# HEPN domain protein: minibinder design notes

The target is a HEPN domain protein from Bacillota.

Target sequence: MDLASAEHLLNMHPTPMEVICYHCQQSAEKYLKSYLVLRGKNPPKTHDLDELCKLCSETHDGFGKVADHCSDLTAYGVQTRYPMGLTLEERDTSQALNGARAIREFILALAAELAG

Starting binder sequence: MSKRKELVKELVEMFKSYSSKKRVQFASALEVYIKEASKKGKPSEIEIAKIIYEEILKEMSPEERRELRGYEVKPEGYYQVYILMRRVWREIRQ

The two are predicted to dock like this:
Amino acid sequence: MDLASAEHLLNMHPTPMEVICYHCQQSAEKYLKSYLVLRGKNPPKTHDLDELCKLCSETHDGFGKVADHCSDLTAYGVQTRYPMGLTLEERDTSQALNGARAIREFILALAAELAG
Amino acid sequence: MSKRKELVKELVEMFKSYSSKKRVQFASALEVYIKEASKKGKPSEIEIAKIIYEEILKEMSPEERRELRGYEVKPEGYYQVYILMRRVWREIRQ
Repeated sequence: MDLASAEHLLNMHPTPMEVICYHCQQSAEKYLKSYLVLRGKNPPKTHDLDELCKLCSETHDGFGKVADHCSDLTAYGVQTRYPMGLTLEERDTSQALNGARAIREFILALAAELAG
Repeated sequence: MSKRKELVKELVEMFKSYSSKKRVQFASALEVYIKEASKKGKPSEIEIAKIIYEEILKEMSPEERRELRGYEVKPEGYYQVYILMRRVWREIRQ
């Protein structure tokens, strides 16, 4: 599970910030796509979390709560090199984890509402 | 006022420390960021990016500005600037 992997990796030295943020993005992507499937939609093949969030919001008004998290995470699905030396920092990793957790909790709450 | 102006000044000083090649790369990436954010309808997020872009253009030589017009930033450079602008936005909106 991507978020559990990110949380485990946080304890490593040196901290693998790029890998942690990647798993956070993957977790968010999977939850957003799962929500679309729950609503009977066919999720597009994309890593763009802004696009996925926009599609989710067409069926529920509450996605504004996670929209910034989606924007923050979307780059981590594709970022691999740093030609200008602008590397990730601990605050980026913290924000990525917080965002992935918020998206997970939001989607799980919506899924529970649909089941109940 | 002082938080936003201080952050812009820090980024301009960082930009000035770059080689000419990195300056062109950074400016191109920021231009693409502004364009893409505008397509997504994020006007508050692009205000600060536009201010930074205007300031760094003032620091570029005529040769650098000419080179910028034909420059195609690679994804790696674009996403570095994207992550930086997201960081900037989070600091300003607090």

Every structure and binding outcome on this page is a computer prediction, and nothing here has been measured.

## The charged rim and the Met84 patch

Trial 1 makes two swaps in the starting design, K42T and R87D. Lys42, in a binder loop, forms a salt bridge with the target's Asp50 and hydrogen-bonds to its Ser71. Arg87, on binder helix 5, pairs with the target's Glu89 and Asp92. Predicted binding is far weaker, and the model can no longer place the binder reliably, so there are no new contacts to read. Removing one positive charge and reversing another beside target acids probably hurts, but the pair does not show which swap costs more. The starting design stays the best design so far.

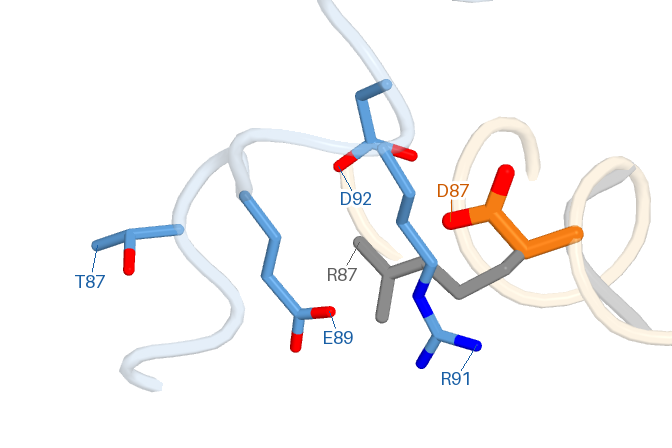
R87D laid onto the earlier design's pose, with the old side chain gray, the new one orange and the target's Thr87, Glu89, Arg91 and Asp92 blue. Each close-up shows one of several predicted models, with close polar atoms joined by dashes; the text goes by what most predictions agree on, which may be fewer bonds.

Trial 2 also starts from the starting design, with Q25N and E91M. Gln25, on binder helix 2, packs against the target's Met84, while Glu91, on helix 5, forms a salt bridge with the target's Arg91. The pair is predicted to be very harmful, again without a dependable pose. Met91 cannot keep the charge pairing, which may contribute, though the shorter Asn25 could matter too.

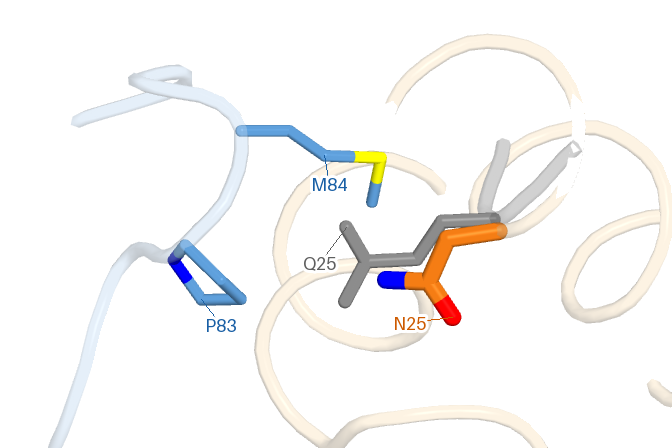
Q25N laid onto the earlier design's pose, with the target's Pro83 and Met84.

Trial 3 is a single swap, Q80E. Gln80 sits on binder helix 5, packing on the target's Tyr82, Met84 and Leu86 and hydrogen-bonding to the backbone of Met84. The new version is more likely to bind, by the model, and becomes the best design so far. Glu80 keeps all those contacts and adds hydrogen bonds to the backbone of Gly85 and Leu86, which probably explain the gain.

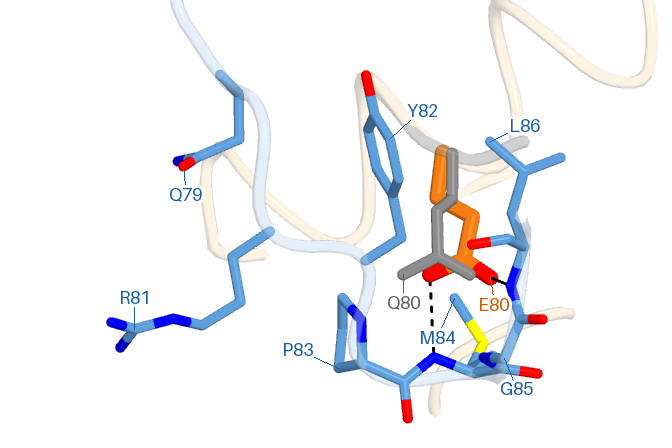
Q80E, with target residues including Tyr82, Met84, Gly85 and Leu86.

Trial 4 adds Q25M and I46R to that design. Gln25 touches Met84 of the target; Ile46, on binder helix 3, has no steady target contact. Predicted binding is stronger again, and both swaps are carried forward. Met25 now packs on Pro83 as well as Met84, as might be expected of a nonpolar side chain on a nonpolar patch. Arg46 still makes no steady contact, so its share of the gain is unknown.

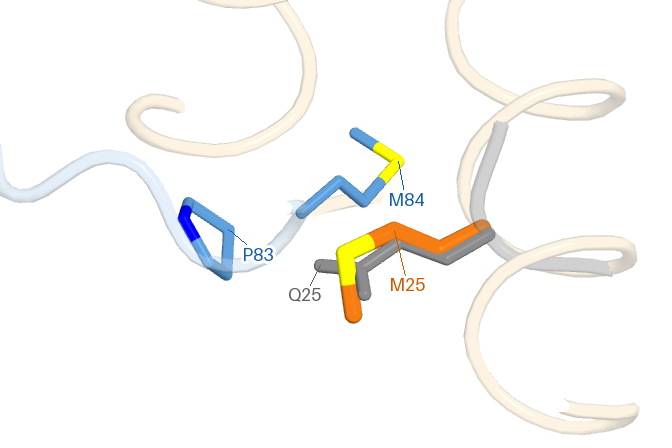
Q25M, with the target's Pro83 and Met84.

## The middle of helix 5 and its neighbors

Trial 5 tests Y79A. Tyr79, on binder helix 5, packs on the target's Ala75 and Val78. The swap is predicted to destabilize the complex, and the best design so far is kept. Ala79 touches only Met84. Nearby, the binder's Tyr18 and Lys22 lose Met84 and Met25 loses Pro83, while Ile83 picks up Met84 and Leu88 and Glu80 packs on Gly85. The likely reason is size: alanine is too small to replace the tyrosine's packing.

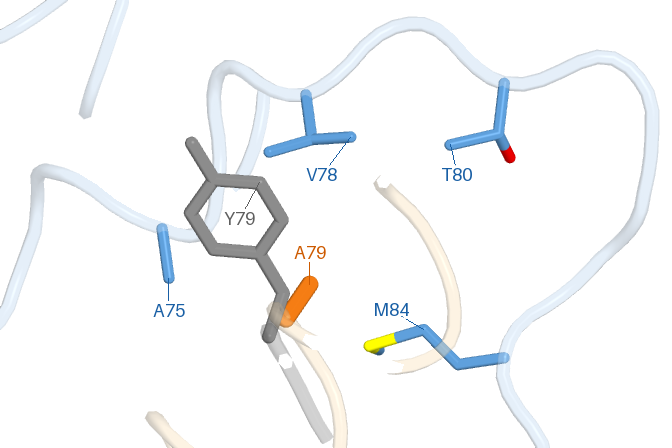
Y79A, with the target's Ala75, Val78, Thr80 and Met84.

Trial 6 combines I83L and R90H, both on binder helix 5. Ile83 packs on the target's Ala75, Tyr76, Tyr82 and Leu86. Arg90 forms salt bridges with Asp72 and Asp92 and packs on Gln95. Together the swaps make the design much less likely to bind, by the model, so neither is kept. Leu83 retains only Tyr76, and His90 only Asp72, now through a hydrogen bond and packing. Both positions lose contacts, so the blame cannot be divided.

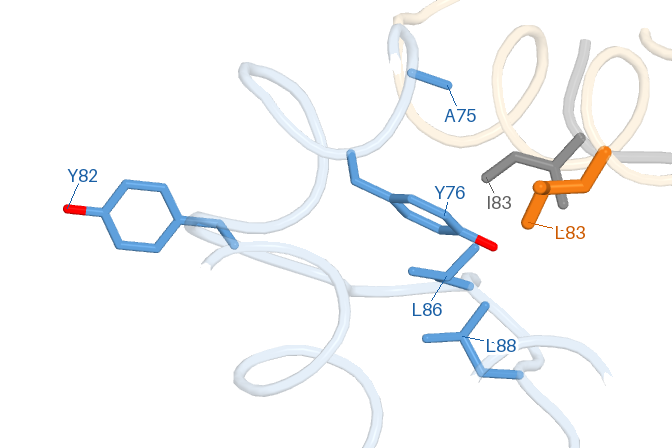
I83L, with the target's Ala75, Tyr76, Tyr82, Leu86 and Leu88.

Trial 7 pairs K42E with E80Q, the latter returning position 80 to its starting residue. Lys42 holds the target's Asp50 and Ser71; Glu80 holds Tyr82, Met84, Gly85 and Leu86. Predicted binding is greatly reduced, and the best design so far stands. Glu42 has no steady target contact, and Gln80 keeps its packing and the Met84 hydrogen bond but loses those to Gly85 and Leu86. A negative charge near Asp50 is probably unwelcome, though the pair leaves the two effects mixed.

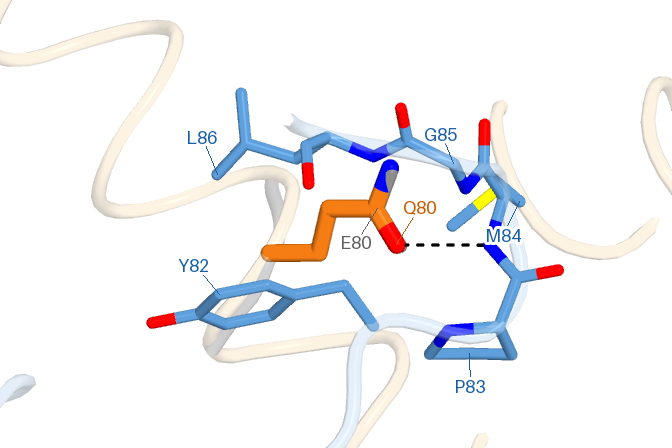
E80Q, with the target's Tyr82, Pro83, Met84, Gly85 and Leu86.

Trial 8 brings in G77A and Y82H, both on binder helix 5. Gly77 only grazes the target's Pro83 and Met84. Tyr82 hydrogen-bonds to the backbone of Ser71 and packs on Ser71, Thr74 and Ala75. Predicted binding is unchanged, and the pair is not adopted. His82 keeps the hydrogen bond and the packing on Thr74 and Ala75, which may be why it is tolerated; Ala77 grazes the same residues as before.

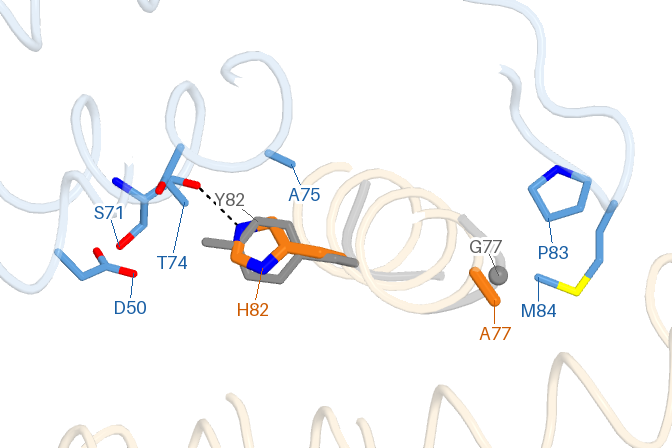
Y82H and G77A, with target residues including Ser71, Thr74, Ala75, Pro83 and Met84.

## Around Met84 and residue 83

Trial 9 swaps K22E and I51A. Lys22, on binder helix 2, packs on the target's Met84, and Ile51, on helix 3, has no steady target contact. The pair is predicted to be harmless, with no gain to carry forward. Glu22 still packs on Met84 and Ala51 remains out of contact. Since Met84 is uncharged, the sign of the charge at position 22 probably matters little.

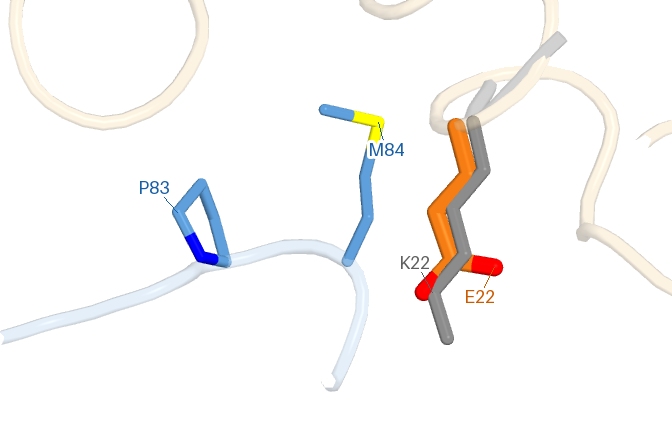
K22E, with the target's Pro83 and Met84.

Trial 10 is Y18L, in the binder loop where Tyr18 packs on the target's Met84. By the model, this version is about as likely to bind as the best design so far, which remains in place. Leu18 makes the same contact, and the binder's Lys22 gains a hydrogen bond to the backbone of Pro83. Packing on Met84 apparently does not need an aromatic ring here.

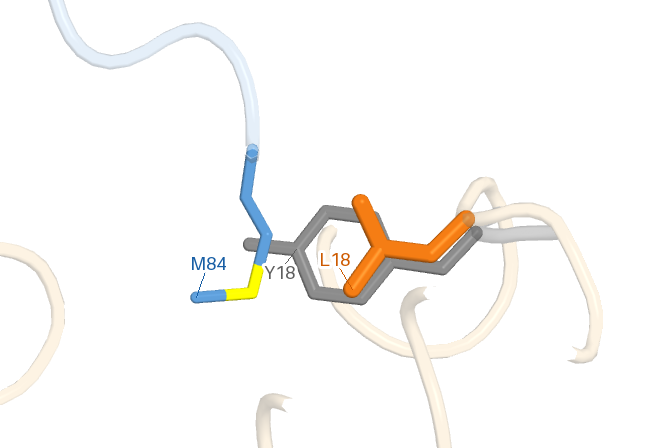
Y18L, with the target's Met84.

Trial 11 returns to position 83 with I83V alone. Ile83 reaches the target's Ala75, Tyr76, Tyr82 and Leu86. The swap leaves predicted binding about where it was, and Ile83 is retained. Val83 packs on Tyr76 and Leu86 only. It is slightly smaller but still nonpolar and branched, which seems to be enough.

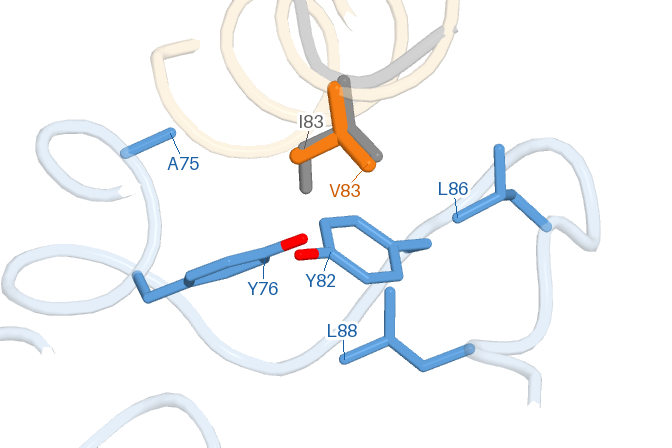
I83V, with the target's Ala75, Tyr76, Tyr82, Leu86 and Leu88.

## The acidic patch beside helix 5

Trial 12 joins E45L and R90M. Glu45, on binder helix 3, lies close to the target's Asp68, a like charge. Arg90 bridges to Asp72 and Asp92 and packs on Gln95. The combination is predicted to destabilize the complex severely, with no reliable pose, and is dropped. Met90 cannot pair with those aspartates, a plausible cause, but the effect of Leu45 is not isolated.

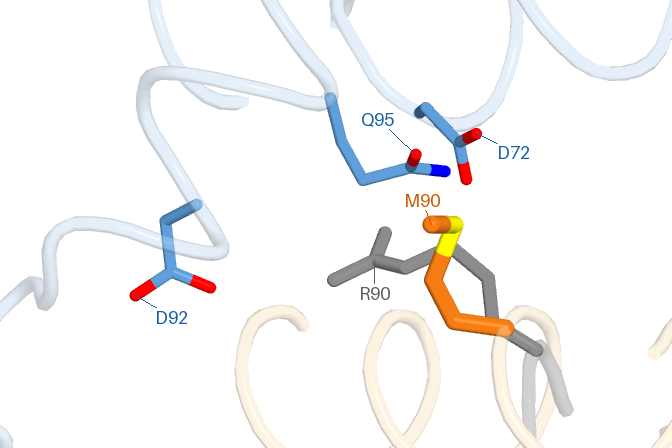
R90M laid onto the earlier design's pose, with the target's Asp72, Asp92 and Gln95.

Trial 13 changes I83L and R87Y. Ile83 has its four packing partners. In the best design so far, Arg87 forms a salt bridge with the target's Asp92 and hydrogen-bonds to the backbone of Thr87, although Arg91 is a like charge nearby. Predicted binding is much weaker, no trustworthy pose emerges, and the design is set aside. Tyr87 gives up the charge pairing with Asp92, which may weigh more than relief from Arg91; Leu83 may add to the loss.

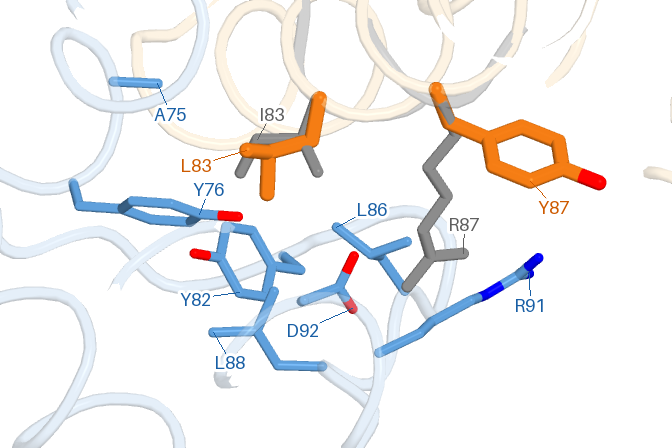
R87Y and I83L laid onto the earlier design's pose, with target residues including Tyr76, Leu86, Arg91 and Asp92.

Trial 14 applies E80M and R90E. Glu80 hydrogen-bonds to the backbone of the target's Met84, Gly85 and Leu86, and Arg90 pairs with Asp72 and Asp92. The result is predicted to be very harmful, the pose is uncertain, and the best design so far is unchanged. Met80 cannot supply the side-chain hydrogen bonds, and Glu90 sets a negative charge among acids. Either could be responsible.

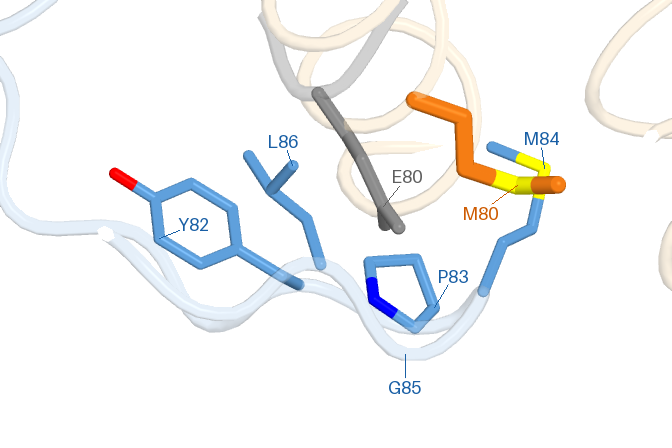
E80M laid onto the earlier design's pose, with the target's Tyr82, Pro83, Met84, Gly85 and Leu86.

## Between helix 5 and helix 2

Trial 15 makes E80L by itself. Glu80 combines packing on Tyr82, Met84 and Leu86 with its three backbone hydrogen bonds. This version is far less likely to bind, by the model, and Glu80 stays. Leu80 packs only on Leu86. The binder's Tyr18 and Lys22 lose Met84, and Met25 loses Pro83; Arg86 gains packing on Asp72 and Trp89 a hydrogen bond to Asp68. Leucine's lack of a polar group is the likely problem.

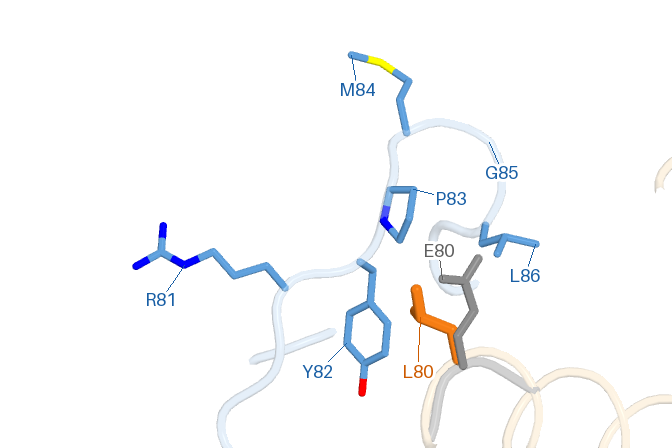
E80L, with target residues including Tyr82, Met84, Gly85 and Leu86.

Trial 16 is I83A, removing most of the side chain that packs on Ala75, Tyr76, Tyr82 and Leu86. Predicted binding is sharply reduced, with no pose firm enough to interpret, so Ile83 is kept. Alanine is probably too small to fill this nonpolar site.

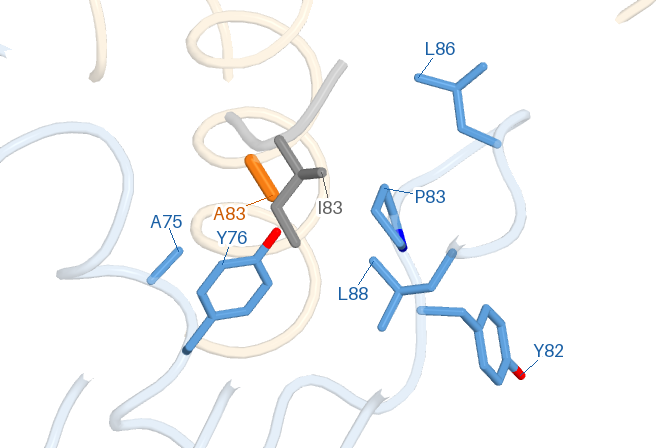
I83A, with target residues including Ala75, Tyr76, Tyr82 and Leu86.

Trial 17 exchanges F26M on binder helix 2, where Phe26 packs on the target's Met84. The swap is predicted to be harmful, and Phe26 remains. Met26 makes no steady target contact. Tyr18 and Lys22 also lose Met84, and Met25 loses Pro83. New contacts from Ile83 to Leu88, Trp89 to Asp68 and Arg93 to Asp72 do not make up for this. The aromatic ring seems to suit this spot better than methionine's flexible chain.

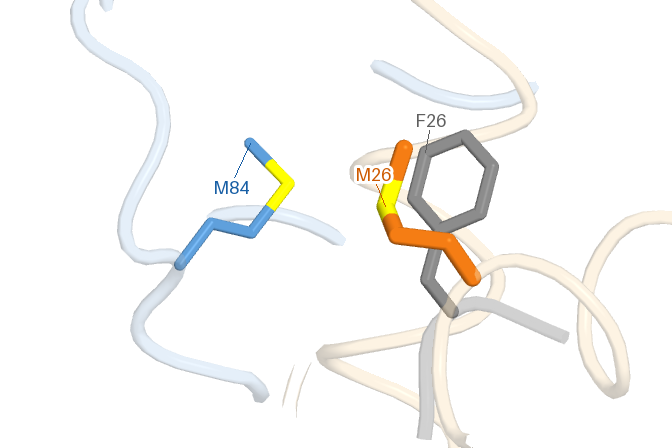
F26M, with the target's Met84.

## The final design

The best design overall is the one reached in trial 4, carrying Q80E, Q25M and I46R. Its predicted binding is far stronger than the starting design's.

Final binder sequence: MSKRKELVKELVEMFKSYSSKKRVMFASALEVYIKEASKKGKPSEREIAKIIYEEILKEMSPEERRELRGYEVKPEGYYEVYILMRRVWREIRQ

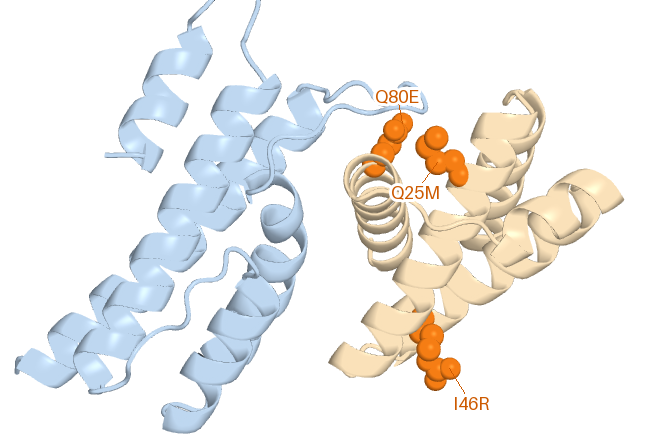
The whole final complex, with the target pale blue, the binder pale orange and the side chains that differ from the start shown as orange spheres.

## What this target wants from a binder

The predictions favor a helix that packs against the target's nonpolar surface and carries positive charge toward its acids. Position 80 is the clearest case: Glu does best, Gln is weaker, and Leu alone is far worse, so a side chain that can both pack and hydrogen-bond to the backbone of residues 84 to 86 is favored.

Position 83 favors a branched nonpolar side chain. Ile and Val are predicted to be equivalent and Ala is far worse; Leu appears only in failing pairs, so its own effect is uncertain. Tyr79 and Phe26 are favored over the smaller or non-aromatic replacements tried. Around Met84 there is more freedom: positions 18 and 22 tolerate change, and Met25 belongs to a favorable pair.

Near Asp50, Asp72 and Asp92, the predictions favor keeping Lys42, Arg87 and Arg90. Every replacement there, whether neutral, negative or histidine, comes with a large predicted loss, but always alongside another swap, so this lesson is less certain. Arg86, Arg93 and Lys40 also pair with target acids but are never tested. The main things to avoid are negative charge facing those acids, a purely nonpolar residue at 80, and alanine at 79 or 83.